The target was the NifU-family SUF system FeS assembly protein from Gemella.

Target sequence, possibly one domain of the protein: MSFSDLKDLYKQVILDHSKHPRNYGVIEDSYKLEMLNPSCGDKITVSMCIENNIITDIKFIGTGCSISLASASMLTEELKGLSVEKANEKIKDFLNMIMGTEYDADNLEDSISLENISKLPARVKCATLAWKITEKILEENKNS

Starting nanobody, numbered sequentially along the chain: EVQLVESGGGLVQAGGSLRLSCVASGISDDLFFAAWYRQPPGNERDWVATIFGDETFYADSVKGRFTVSRDNAKNTLYLQMNSLEPEDTATYYCWDFFDDIWGQGTLVTVSS

Here is the predicted structure of the unmutated complex.
């Protein structure tokens, strides 16, 4: 795959997730949290089921720009079935990528398509909203 | 081999208008996800506007006055700047998200 083919793939991955979001909805009787991004008006709810330290199901619902919706879709697809520990590792690498700091690219899947958001600070909140919601859900259920 | 070239800058009086162009060559995504930045004299580069497909986003300082758009047939990104103020004086750069490249910039000077 040539360099231009890879970038064309990244474009298609982002578009596909924004137009056909995976795991869209809300899970009844779940860990859930909603956050609002006032900068662009995005509002995302993430809900998940955790059984025996495994994220057995995860969904999102909300309104927002295509970047925030695509990022949330990628998150749900990448975290479903992971242990909480592995999910936290993946979240950390994604957030580091977006902030422009060192990260393990092998630990990211479709979400790597957003790698250059680090050069676009105005979109950082859009790209990270669902990931920060999930980080908070996992954090609140770790030490209580 | 991927290049962005801005043009359309110049001297304009406050209240005036300018349209900047950014012409792309060798770009795989056709400026599908791109942005305008500006660097005022002696200052850091500030974000101005972003386009992703048909969605547009603007810094608060330019909202309502500036419009970003794209002409796919010409591989060109535009920034229409209306109601210009002296504070809009800067070198304006375009940036392509997927190729992570910048243009050389075009200078806009707004006189009072």
């Amino acid at each position: 795959m040539s360099f231009s083919d890879l970038k064309d793939l990244y474009k298609q991955v982002i578009l596909d997730h924004s137009k056909h979001p995976r795991n869209y909805g809300v899970i009844e009787d779940s860990y859930k949290l909603e956050m609002l991004n006032p900068s662009c008006g995005d509002k995302i709810t993430v809900s998940m089921c955790i059984e025996n330290n495994i994220i057995t199901d995860i969904k999102f619902i909300g309104t927002g720009c295509s970047i925030s919706l695509a990022s949330a879709s990628m998150l749900t697809e990448e975290l479903k079935g992971l242990s909480v520990e592995k999910a936290n590792e993946k979240i950390k690498d994604f957030l580091n990528m977006i902030m422009g700091t060192e990260y393990d690219a092998d630990n990211l899947e479709d979400s790597i398509s957003l790698e250059n958001i680090s050069k676009l600070p105005a979109r950082v909140k859009c790209a990270t909203l669902a990931w920060k919601i999930t980080e908070k859900i996992l954090e609140e259920n770790k030490n209580s | 081999e991927v290049q962005l070239v801005e043009s359309g800058g110049g001297l304009v009086q406050a209240g005036g208008s300018l349209r900047l162009s950014c012409v792309a060559s060798g770009i795989s995504d056709d400026l599908f996800f791109a942005a305008w930045y500006r660097q005022p004299p002696g200052n850091e580069r500030d974000w101005v506007a972003t386009i992703f497909g048909d969605e547009t986003f603007y810094a608060d300082s330019v909202k309502g006055r500036f419009t970003v758009s794209r002409d796919n047939a010409k591989n060109t990104l535009y920034l229409q700047m209306n109601s210009l103020e002296p504070e809009d004086t800067a070198t304006y750069y375009c940036w392509d998200f997927f190729d992570d490249i910048w243009g050389q910039g075009t200078l806009v000077t707004v006189s009072s």

Nothing was measured in the lab, so every structure and outcome here is a computed prediction.

## Mutant 1: W95F

Comparing W95F with the starting design for predicted binding, the advantage went to the start. In the binder's CDR3, W95 had rested against target N116, K119 and L120. The mutant could not be placed reliably, but a smaller ring plausibly covered less of that patch.

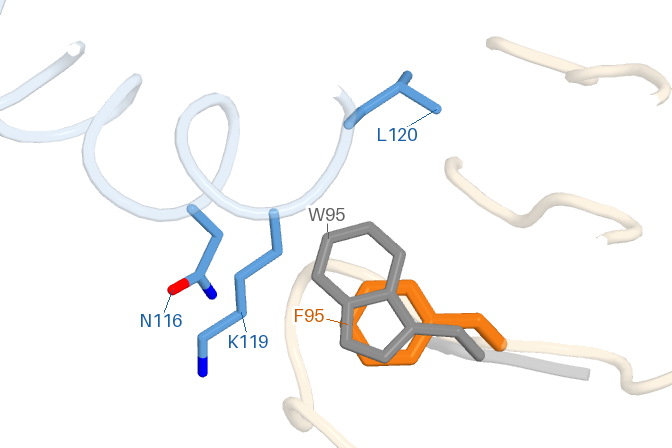
W95F beside target N116, K119 and L120, with the old side chain gray, the new one orange and target residues blue. These views use one predicted model apiece and draw its polar contacts as dashes; some don't hold up in repeat predictions, and the text doesn't count them.

## Mutant 2: E55M

The sequence containing E55M was predicted to bind more loosely. E55, in CDR2, had touched target C65 and S66 and hydrogen-bonded to both the backbone and side chain of S66. Methionine's position was uncertain, though losing the carboxylate probably cost those bonds.

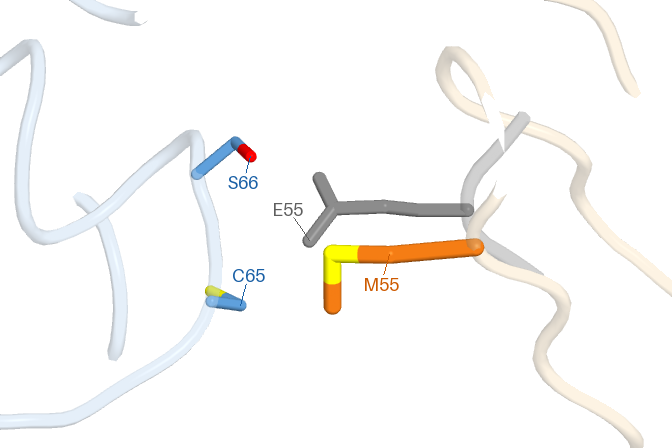
E55M with target C65 and S66.

## Mutant 3: F33Y

As modelled, the F33Y variant engaged the target less strongly than the running best, still the starting design. F33 in CDR1 had sat against target I67, I117 and L120. No dependable pose emerged, and I suspect those three aliphatic side chains offered a poor home for a hydroxyl.

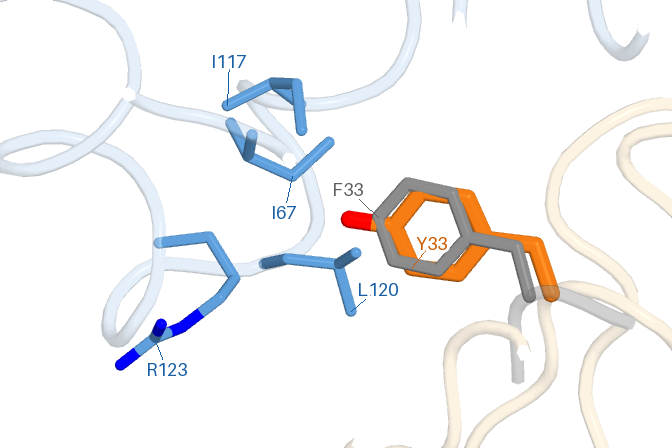
F33Y with target I67, I117, L120 and R123.

## Mutant 4: A35W

My read on the A35W prediction was a probable loss in affinity. The binder's A35, at the end of CDR1, had only grazed target L120. Tryptophan may have been too bulky for the space, although the complex was too uncertain to show a clash.

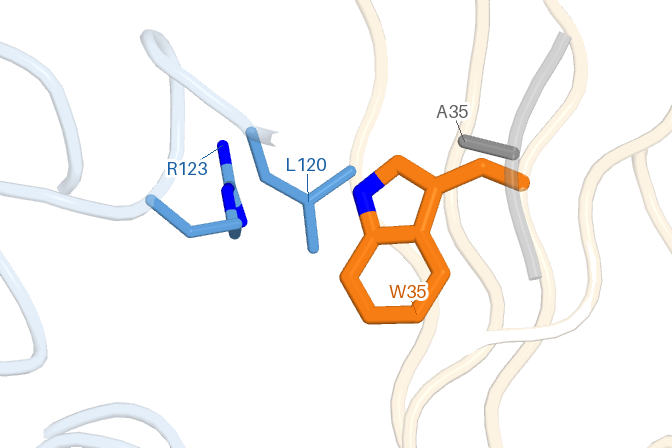
A35W near target L120 and R123.

## Mutant 5: F33V

With F33V in place, predicted binding fell. Valine kept the binder position hydrophobic, but was probably too short to span target I67, I117 and L120 as phenylalanine had. Its own contacts could not be assigned with confidence.

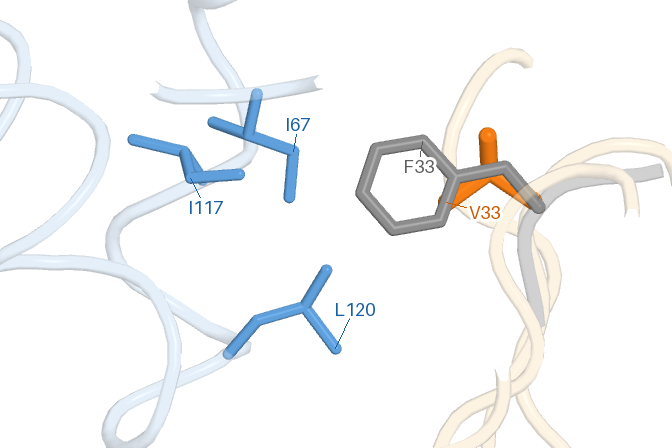
F33V with target I67, I117 and L120.

## Mutant 6: F33Y and T50W

The variant combining F33Y and T50W was expected to lose affinity. It put the hydroxyl back at the position facing target I67, I117 and L120, and enlarged a CDR2 residue that had just brushed L120. There was no trustworthy pose to inspect. Since F33Y had already lost alone, the effect of T50W remained unresolved.

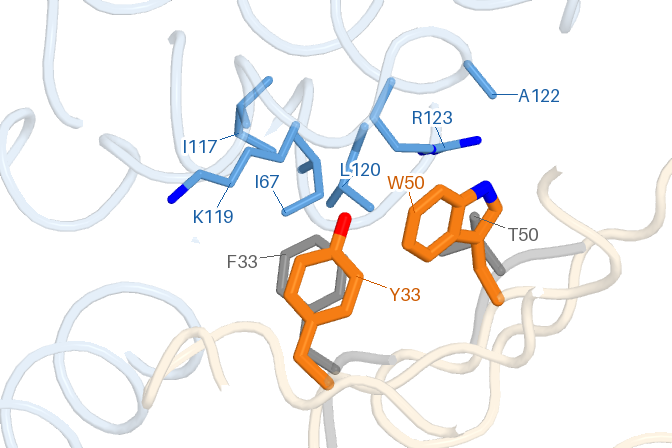
F33Y and T50W with target I67, I117, K119, L120, A122 and R123.

## Mutant 7: F97L

Between F97L and the running best, predicted binding favored the running best. F97 in CDR3 had lain against target L114, N116 and I117, with its backbone hydrogen-bonded to N116. Leucine could in principle keep that bond, so I suspect the missing ring, though the mutant's placement was unreliable.

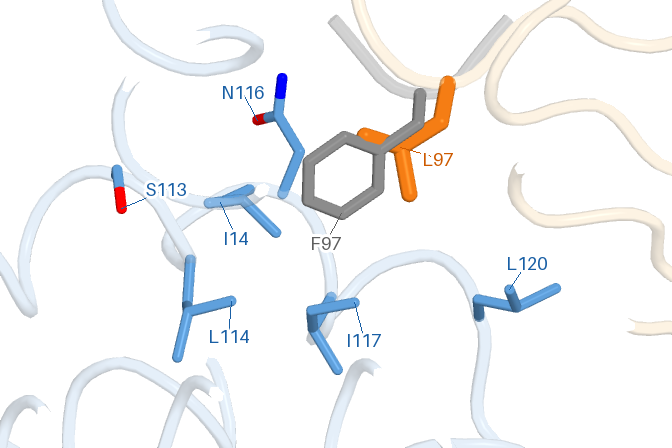
F97L with target I14, L114, N116 and I117.

## Mutant 8: W95Q

The sequence containing W95Q bound more loosely in the prediction, with no well-defined pose. Glutamine offered hydrogen bonds where the binder's indole had covered target N116, K119 and L120. Both a smaller aromatic and a polar replacement had now lost, suggesting that the breadth of tryptophan mattered.

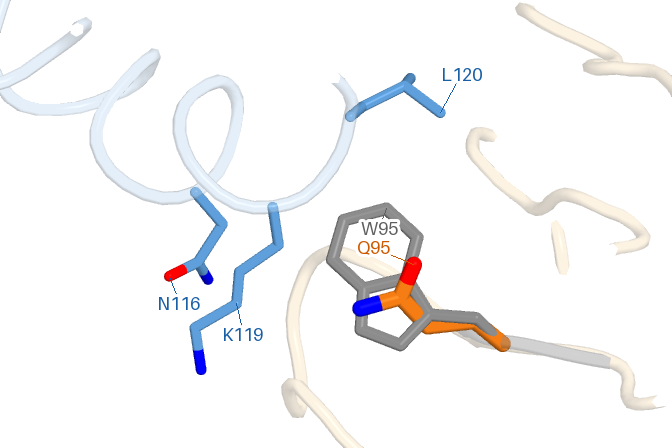
W95Q laid onto the earlier design's pose, beside target N116, K119 and L120.

## Mutant 9: F32Y

The F32Y variant was predicted to engage the target about as strongly as the running best. Either ring at this CDR1 position touched target K11 and L15. The hydroxyl gained no hydrogen bond, but was perhaps easier to accommodate beside a lysine than at neighboring binder position 33. The starting design stayed in place.

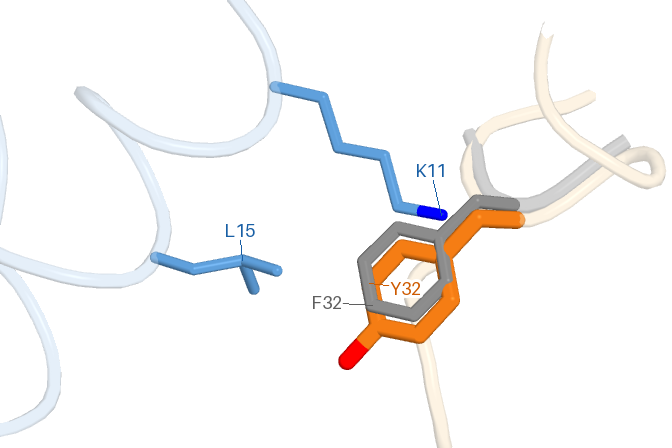
F32Y beside target K11 and L15.

## Mutant 10: F97Y and D99E

I read the prediction for F97Y with D99E as a probable gain in affinity, and both CDR3 changes were carried forward. Y97 kept the packing against target L114, N116 and I117 and the bond from its own backbone to N116. It also added hydrogen bonds to the target backbone at S113, L114 and N116, the sort of polar partners a hydroxyl needs.

Binder D99 had hydrogen-bonded to target K7 through its backbone, whereas the longer E99 lay against that lysine and formed a salt bridge. Both changes made chemical sense, but neither was tried alone, so the credit belonged to the pair.

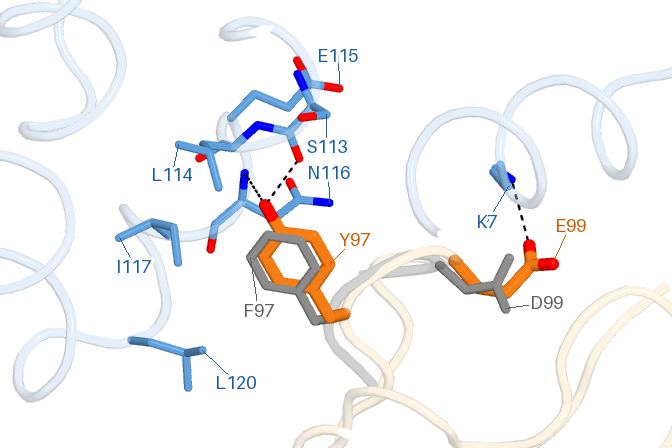
F97Y and D99E with target K7, S113, L114, N116 and I117.

## Mutant 11: Y97S

With Y97S in the new running best, predicted binding fell sharply, and the binder could no longer be positioned convincingly. Serine retained a hydroxyl but removed the ring that had met target L114, N116 and I117. It was probably also too short to reach the target backbone as tyrosine had.

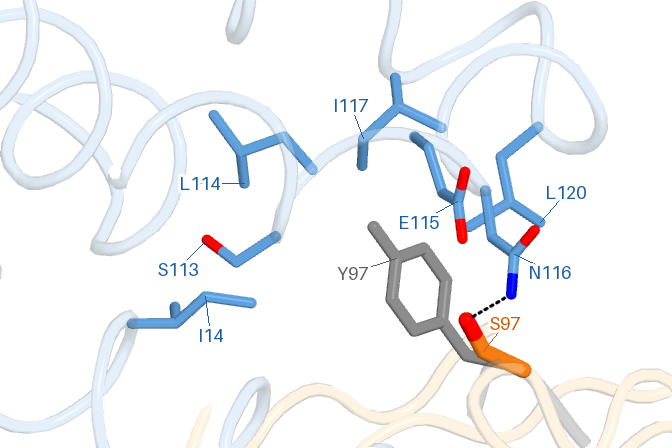
Y97S with target S113, L114, N116 and I117.

## Mutant 12: F33V

F33V, now alongside Y97 and E99, was again expected to lose affinity and was not kept. This time the contacts were readable: V33 lost target I67 and I117 and scarcely reached L120. Binder F32 also left target L15, and binder F52 left target S66. Binder Y97 picked up contact with L120, apparently too little to compensate. This supported the idea that valine underfilled the hydrophobic patch.

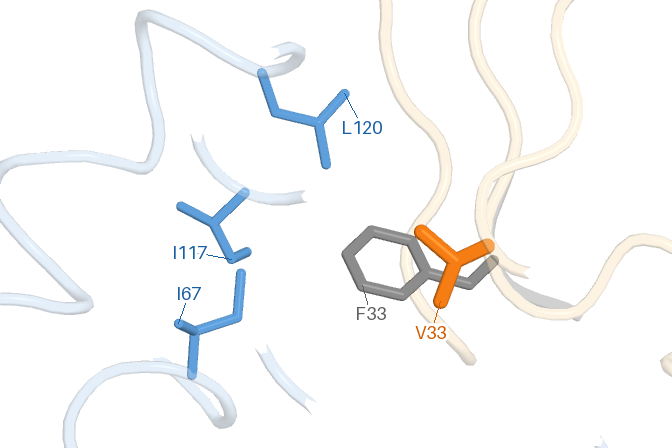
F33V beside target I67, I117 and L120.

## Mutant 13: F32I

For F32I against the running best, the predicted binding advantage went to the variant, and the change was kept. Phenylalanine had touched target K11 and L15, while isoleucine retained only L15. Elsewhere, binder Y97 gained contact with target I14. The smaller side chain may have let the loops settle better against that helix, but its own contacts did not explain the gain.

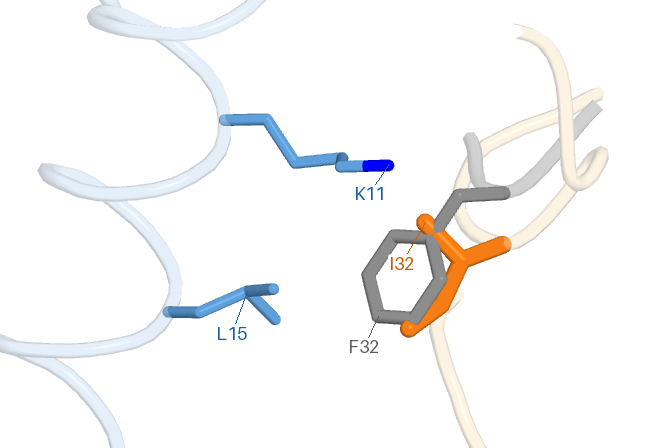
F32I with target K11 and L15.

## Mutant 14: Y97W

The sequence containing Y97W was predicted to bind far more loosely, so tyrosine stayed. Binder Y97 had nestled among target I14, L114, N116, I117 and L120 while bonding to the backbone at S113, L114 and N116. Tryptophan gave no credible pose. Its larger ring may have fitted poorly, and it lacked the hydroxyl.

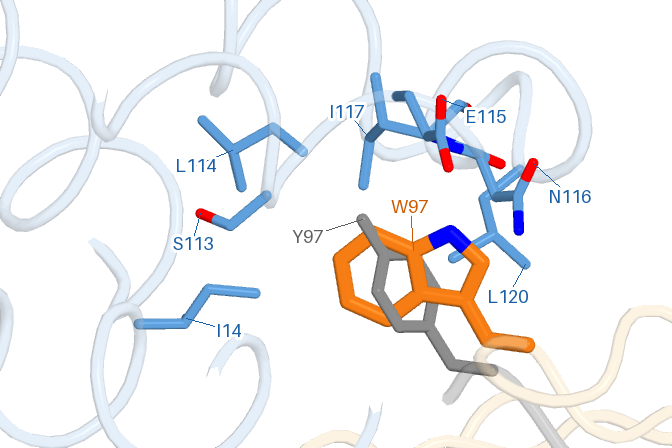
Y97W with target I14, S113, L114, N116, I117 and L120.

## Mutant 15: T50V

As modelled, the T50V variant engaged the target far more strongly than the running best, and it was kept. Both residues at this CDR2 position touched target L120. Valine swapped a hydroxyl for a methyl at nearly the same size, plausibly easing burial against leucine. Binder I32 meanwhile lost target L15, and the contacts alone did not account for so large a gain.

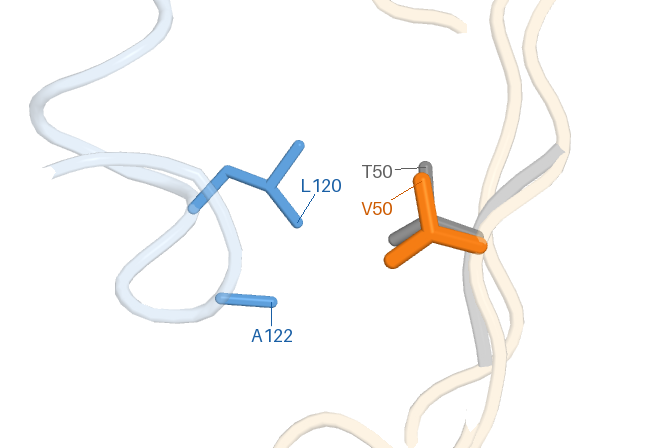
T50V beside target L120 and A122.

## The final design

The overall best carried F32I, T50V, F97Y and D99E. Its interface was confidently modelled, and its predicted binding was far better than that of the start.

Final sequence: EVQLVESGGGLVQAGGSLRLSCVASGISDDLIFAAWYRQPPGNERDWVAVIFGDETFYADSVKGRFTVSRDNAKNTLYLQMNSLEPEDTATYYCWDYFEDIWGQGTLVTVSS

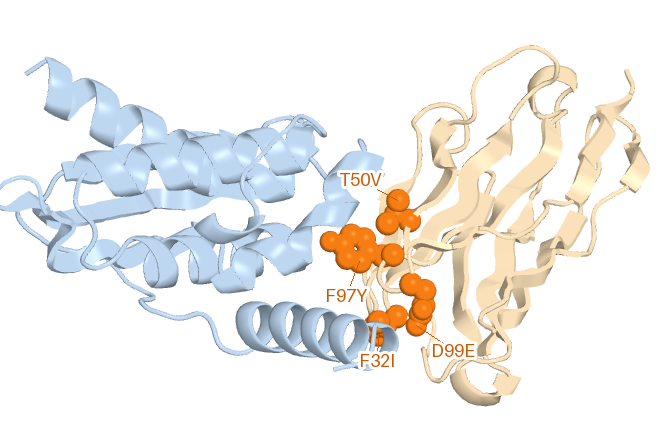
The final complex, with the target pale blue, the binder pale orange and the changed side chains as orange spheres.

## What this target wanted from a binder

The predictions favored close hydrophobic packing around target L120, supplied by binder F33, V50 and W95, with F33 also reaching target I67 and I117. At binder position 97 they favored tyrosine, whose ring and hydroxyl combined packing with bonds to the target backbone. Binder F52 and F98, never varied, covered target I14 and its neighbors. Nearby, binder position 32 did better with isoleucine than with either ring tried, and in the final model it touched target K11.

The favored design also used acidic side chains. Binder E55 hydrogen-bonded to target S66, while salt bridges joined binder E99 to target K7, binder D29 and D30 to target K11, and binder D100 to target K119. Of these, only E55 was changed on its own.

The predictions argued against shrinking binder positions 33, 95 or 97, adding a hydroxyl at 33, replacing E55 with methionine, or putting tryptophan at 35 or 97. Overall, they favored matching size closely, keeping nonpolar groups against the aliphatic patch, and placing polar groups where the target offered a partner.